The target is a putative pre-16S rRNA nuclease from the Patescibacteria group.

Target sequence: MKGKTTIMNMGRVLAIDYGTKRVGLATAWAGLAEPLKVIQNDGTNALYATLQAVIEEIRPELIVVGLSENEMAEQTRTFVKNLKEYLWQSMEAVPEFVFTDETLSSAEVQRKLKEAGHRDLRQEMIDHYAAAQFLQEYLDLHQSSESQ

Starting minibinder sequence: SLSRDELVDALAEVAADGSLSMEQWVERQMEILRENAARGGYFPLFDGEAQNLAVQTTKRVAERKGLEDAAEIRSTYRGIKAAIDEVRRERAQ

Co-folded model of the target and the binder:
Amino acid sequence: MKGKTTIMNMGRVLAIDYGTKRVGLATAWAGLAEPLKVIQNDGTNALYATLQAVIEEIRPELIVVGLSENEMAEQTRTFVKNLKEYLWQSMEAVPEFVFTDETLSSAEVQRKLKEAGHRDLRQEMIDHYAAAQFLQEYLDLHQSSESQ
Amino acid sequence: SLSRDELVDALAEVAADGSLSMEQWVERQMEILRENAARGGYFPLFDGEAQNLAVQTTKRVAERKGLEDAAEIRSTYRGIKAAIDEVRRERAQ
């Protein structure tokens, strides 16, 4: 009856790595996080409309938003507030949102890409790979979160 | 040399081979990874790439074998990830 149902019970999950120029997205399959796409952020409602379309397609039960330890944290909180308000105007049910700390940053990813000499691929790979990395860390913690 | 998608296919074919034990197909995957990297094909340079290669290969194995059991999928992922990580450690020296 009760194997490791935590992985199965996570359902569909969407991760958002907010940035002022780009937003990285990731999702999970069978408890394994994978990068999904990068969305350009032009500072308009077009971002929210694009995110609504992704949310309607994936139907996540949970949206995990990365929260950096730098000055982006306030901008990220404001983004989530505005996104929720946008979704409430358009959807009958808005998914649950949680924040999680980013532990591996885009800076480390960019450093490794520079070492490899792949400059043209780095921006688009960094953002949604970063989303997948912190989503996997989140899933690992909650798959093994036995009250401690 | 193999692109990322071609590498996923090659690694998945080996892991889906029912005549091989996990130890055998992991060893075979390491050989494929080494040879492809030596020829300038795709190779994951950072943790996120290694994670994604392992996940995509696991999805391909699940498609080929009809895997639906979460424990079996995770076991497959761990084998594939171990092969990738071992070759990454070798090349980092």

All structures and effects on binding are computed rather than measured, with each outcome reflecting how a structure prediction model judges the interface.

## Step 1: Q56W

Replacement Q56W, in binder helix 3, sharply decreases predicted affinity. The glutamine hydrogen bonds to target E34, whereas with tryptophan the model cannot place the binder reliably. A bulky ring is probably a poor substitute for a small amide beside that carboxylate.

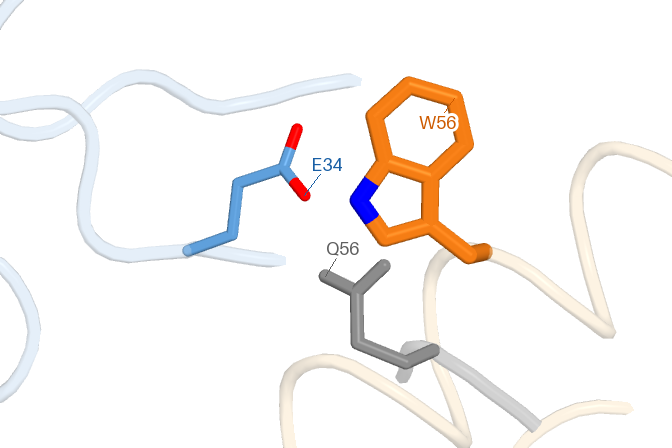
Q56W beside target E34, with the old side chain gray, the new one orange and the target's residues blue. Dashes in these pictures mark polar contacts in a single prediction; the text counts only contacts that most of the models share.

## Step 2: I73Y

I73Y, in helix 4, is computed to be unfavorable. Isoleucine rests against target W29 and A30; tyrosine keeps A30 but leaves W29 for I7 and L32. The binder shifts, so its T58 and K59 also lose target W29, and its E49 loses target Y129. The larger ring may be displacing the helices.

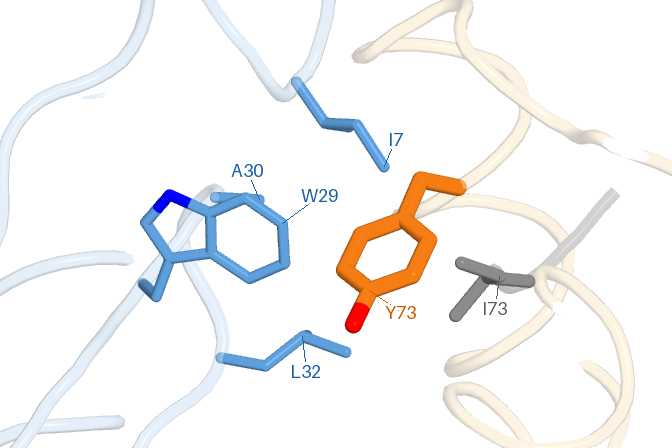
I73Y among target I7, W29, A30 and L32.

## Step 3: G48L, Q56L, K59E

With G48L, Q56L and K59E in helix 3, the design is less likely to bind, by the model. It docks differently: G48 only grazes target Q133, but L48 meets target L36, E57 and I58. Binder L56 has no stable partner, and E59 stays on target W29 without the lysine's salt bridge. Both polar links to target E34 are gone, though no single replacement can be blamed.

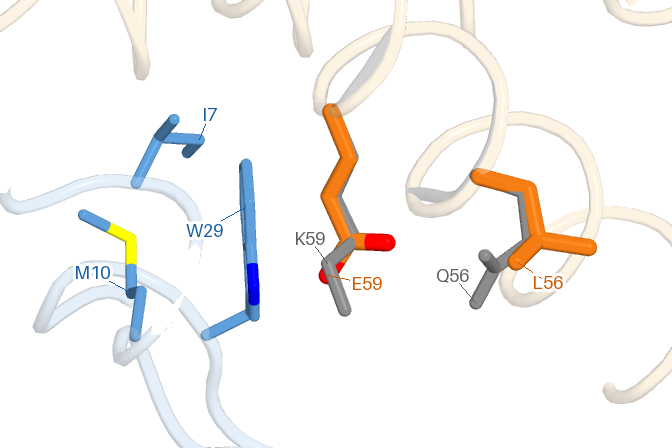
K59E and Q56L with target I7, M10 and W29, the old binder overlaid on the new pose.

## Step 4: K59Y

Predicted affinity falls steeply with K59Y. In the parent sequence, this helix 3 lysine lies along target W29 and pairs its charge with target E34. The variant has no dependable pose to inspect, but a rigid ring may fit badly where a flexible chain does well.

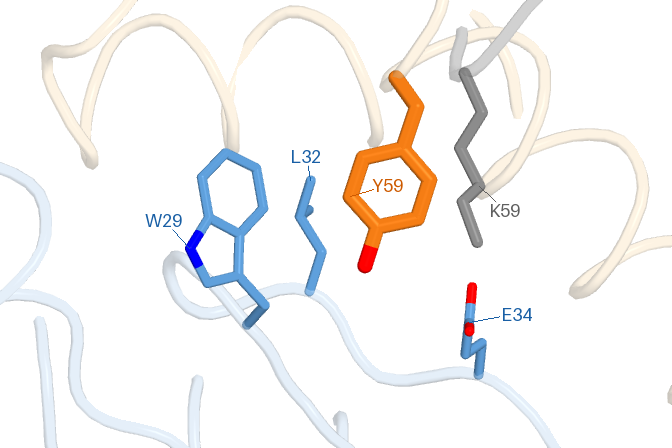
K59Y near target W29, L32 and E34.

## Step 5: Q51H

Q51H, in helix 3, lowers predicted affinity. Histidine preserves the glutamine's hydrogen bond to the backbone of target A33, yet the binder moves and its N52 parts from target Y129. Making the same bond with a different geometry may come at a neighbor's expense.

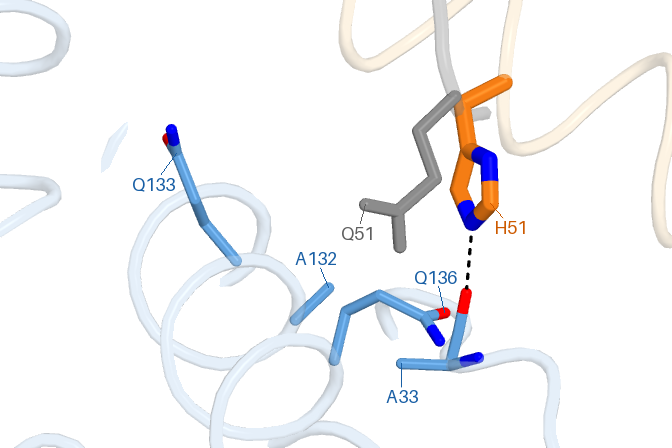
Q51H with target A33, A132, Q133 and Q136.

## Step 6: E49Y, Q51F

The helix 3 pair E49Y and Q51F is computed to be strongly unfavorable. In the parent sequence, E49 leans on target Y129 and Q51 bonds to the backbone of target A33. With two aromatics there, no convincing complex emerges. Crowding is plausible, but the two effects cannot be separated.

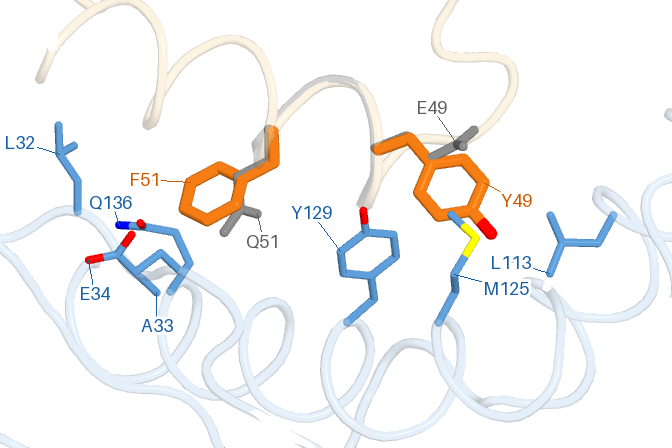
Q51F and E49Y overlaid on the earlier pose, with target L32, A33, E34, L113, M125, Y129 and Q136.

## Step 7: D47F, Q51N, N52A

Together, D47F, Q51N and N52A in helix 3 decrease predicted affinity. F47 reaches target L113, where aspartate only brushes target Q133. Binder N51 retains the bond to target A33, while A52 keeps target P35 but loses Y129.

The pose shifts, bringing binder L45 and F46 to target H118 and binder V55 to target E34. These gains apparently do not offset the losses, which include binder E49's contact with target Y129 and binder Q56's bond to target E34.

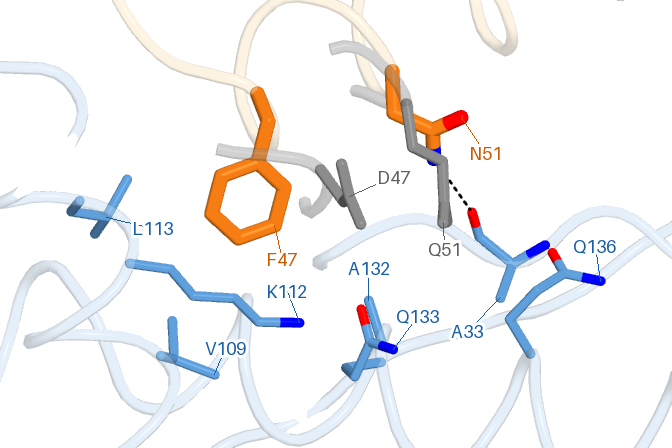
Q51N and D47F with target A33, V109, K112, L113, A132, Q133 and Q136.

## Step 8: E23A, Q51N, R74Q

Predicted affinity is essentially unchanged by E23A, Q51N and R74Q. Position 23, in helix 2, has no lasting target contact either way, and N51 here loses the bond to target A33. In helix 4, position 74 trades a hydrogen bond to target Q143 for one to the backbone of target A30, while binder L45 gains target H118. Gains and losses may cancel. The starting design remains the parent sequence.

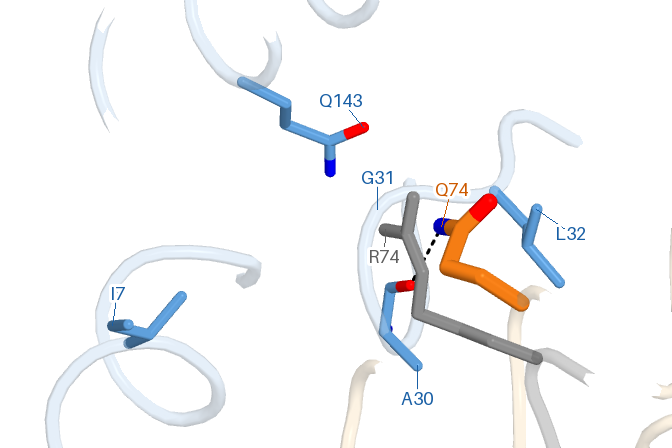
R74Q with target I7, A30, G31, L32 and Q143.

## Step 9: N52F, Q56E

N52F with Q56E, both in helix 3, makes binding less likely, by the model. F52 touches target P35 and Y129 just as asparagine does. E56, however, puts a negative charge beside target E34 in place of a hydrogen bond. Repulsion is the likelier explanation, although it is not tested alone.

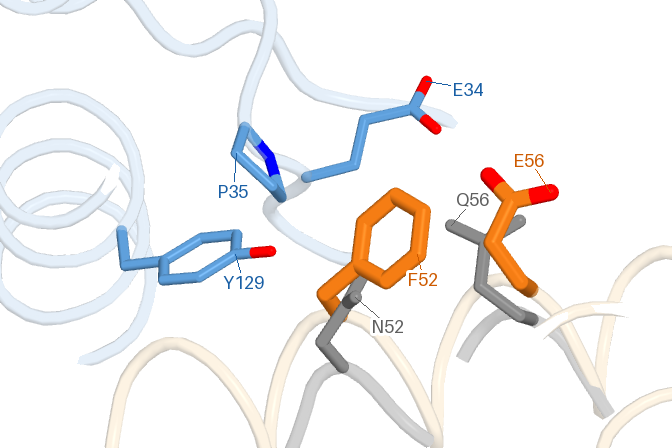
N52F and Q56E beside target E34, P35 and Y129.

## Step 10: F46H

F46H, in the loop before helix 3, increases predicted affinity. Phenylalanine scarcely reaches target Y129, whereas histidine settles against target L113 and L121, and binder V55 gains contact with target E34. The smaller, more polar ring may let the loop sit more snugly. This variant becomes the parent sequence.

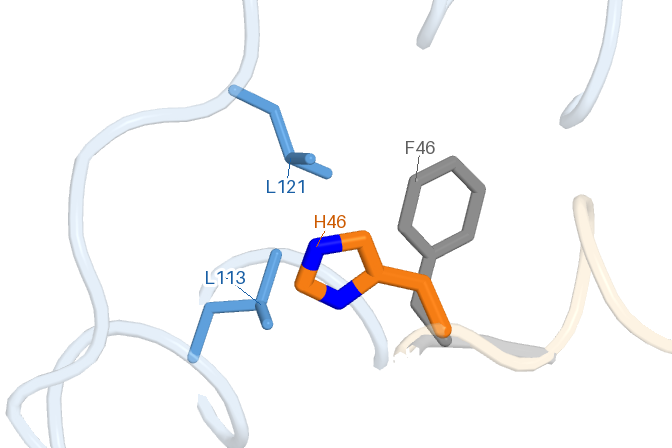
F46H with target L113 and L121, the old binder overlaid on the new pose.

## Step 11: D47Y, I73Q, R78F

Combining D47Y in helix 3 with I73Q and R78F in helix 4 greatly decreases predicted affinity. In the current parent sequence, D47 forms a salt bridge with target K112, I73 sits against target W29 and A30, and R78 has no regular partner. The variant's placement is uncertain. Losing either the charge pair or the hydrophobic contact could contribute.

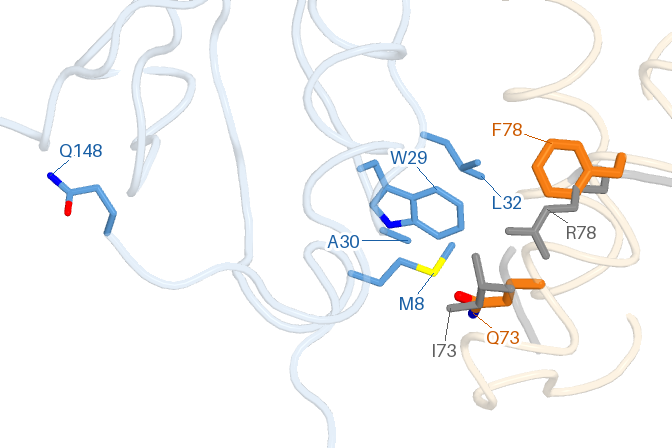
I73Q and R78F with target M8, W29, A30, L32 and Q148.

## Step 12: K59R

The helix 3 replacement K59R is computed to be unfavorable. Like lysine, arginine lies on target W29 and forms a salt bridge with target E34. The only contact lost is between binder Q51 and target Q133, so the contacts do little to explain the result.

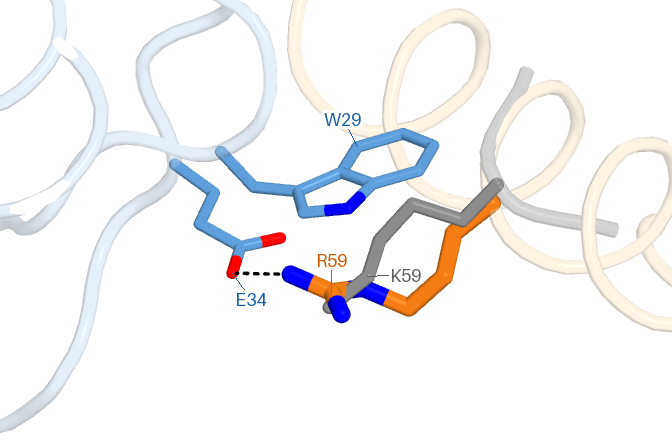
K59R beside target W29 and E34.

## Step 13: Q51R, I73V, R74H

Predicted affinity rises with Q51R, I73V and R74H. Position 51 gives up target A33, A132 and Q133 to hydrogen bond with and lean on target Q136. In helix 4, the smaller V73 keeps target W29 and swaps A30 for I7. H74 bonds to the backbone of target A30 and rests on G31 and L32, where arginine makes only glancing contact.

Elsewhere, binder E68 and A70 form backbone-to-backbone hydrogen bonds with target I7 and T5, respectively. Binder H46 gains target Y129, while V55 loses target E34. Closer seating of helix 4 may explain the gain, but credit belongs to the set. All three replacements enter the parent sequence.

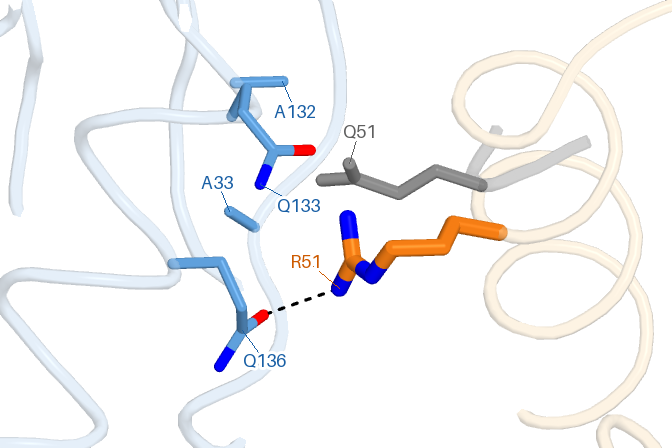
Q51R with target A33, A132, Q133 and Q136.

## Step 14: R51V, K59M, H74Q

By the model, R51V, K59M and H74Q leave the design far less likely to bind. They alter the side chains that bond to target Q136, E34 and the A30 backbone, respectively. Valine and methionine cannot reproduce those polar links, but without a trustworthy pose the cause stays open.

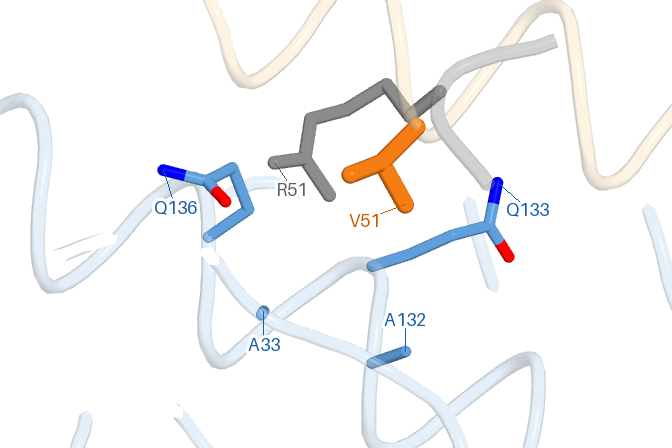
R51V with target A33, A132, Q133 and Q136.

## Step 15: Q56R

Q56R, in helix 3, decreases predicted affinity. Despite its complementary charge, arginine does not take over the glutamine's bond to target E34 and finds no steady partner. Binder H46 also loses target Y129, and binder H74 loses target G31. Length and geometry seem to matter more here than charge.

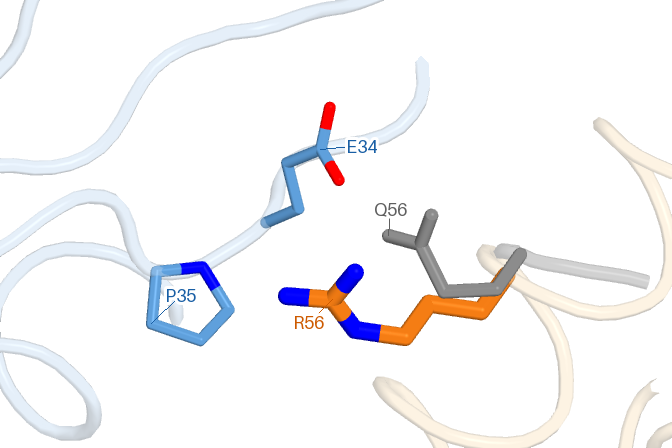
Q56R near target E34 and P35.

## Step 16: D47T, L67Y, D69W

The combination of D47T, L67Y and D69W is computed to be highly unfavorable. In the parent sequence, D47 now only skims target Q133. In the loop before helix 4, L67 brushes target I7 and D69 rests on target K4. The variant yields no reliable complex. Two large rings might disturb the neighboring backbone bonds, though D47T could also contribute.

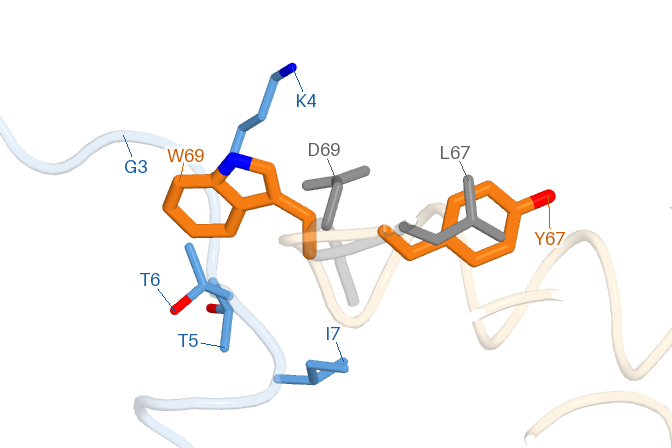
D69W and L67Y overlaid on the earlier pose, with target G3, K4, T5, T6 and I7.

## Step 17: N52M, E68H, V73D

A large drop in predicted affinity follows N52M, E68H and V73D. Beforehand, N52 touches target P35, E68 pairs its backbone with target I7, and V73 sits against target I7 and W29. Afterward, the model settles on no clear arrangement. A carboxylate at hydrophobic position 73 is a reasonable suspect, but it is not isolated.

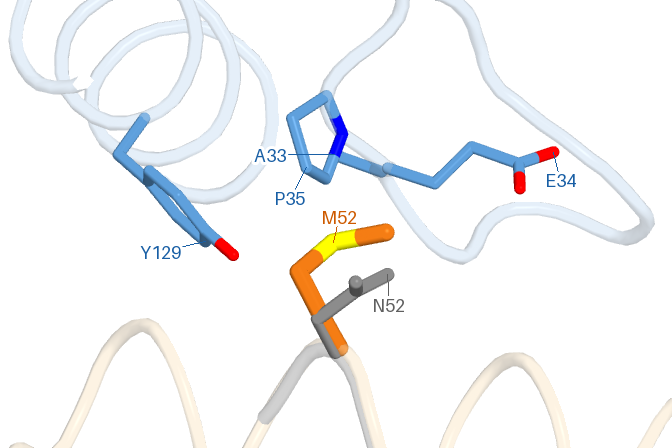
N52M overlaid on the earlier pose, with target A33, E34, P35 and Y129.

## Step 18: E49D, N52S

E49D and N52S, in helix 3, are computed to be favorable. D49 stays against target Y129 and adds a hydrogen bond to it, while S52 trades contact with target P35 for a hydrogen bond to target E34. Binder R51 gains target A33 and binder V55 regains target E34, although K59 loses its salt bridge. The shorter side chains may position their polar groups better. Both are kept.

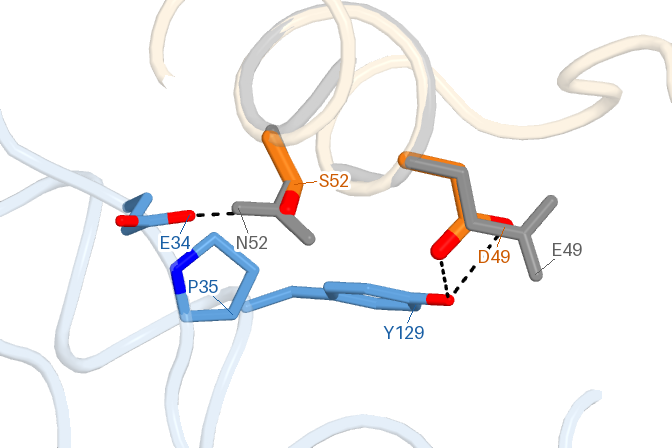
N52S and E49D with target E34, P35 and Y129, the old binder overlaid on the new pose.

## The resulting design

The best design carries F46H, E49D, Q51R, N52S, I73V and R74H. Its predicted affinity is far above that of the start, and its interface is modelled with confidence.

Final sequence: SLSRDELVDALAEVAADGSLSMEQWVERQMEILRENAARGGYFPLHDGDARSLAVQTTKRVAERKGLEDAAEVHSTYRGIKAAIDEVRRERAQ

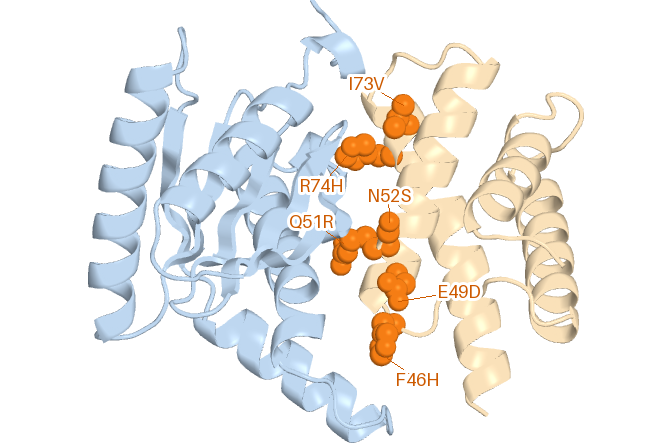
The whole final complex, with the target pale blue, the binder pale orange and side chains that differ from the start as orange spheres.

## What this target wants

The predictions favor close nonpolar packing around target W29 and L32. Binder T58, K59, A62 and V73 cover the tryptophan, while V55, H74 and Y77 meet the leucine. A compact aliphatic residue suits position 73, and histidine at 74 also bonds to the target backbone. Lysine fares best at 59, even though its salt bridge appears dispensable. Backbone bonds from binder E68 and A70 extend the interface to target I7 and T5.

Around target E34 and Y129, the predictions favor modestly sized polar side chains: binder S52 and Q56 bond to the glutamate, D49 bonds to the tyrosine, and H46 rests against target H118 and Y129. Arginine is accommodated at 51, ending against target A33 and E34. Of the retained replacements, only F46H is tested alone.

The predictions disfavor tryptophan or arginine at 56, tyrosine or arginine at 59, tyrosine at 73 and histidine at 51. Less directly, combined replacements argue against acids facing target E34, polar residues at 73 and bulky rings in the loop before helix 4.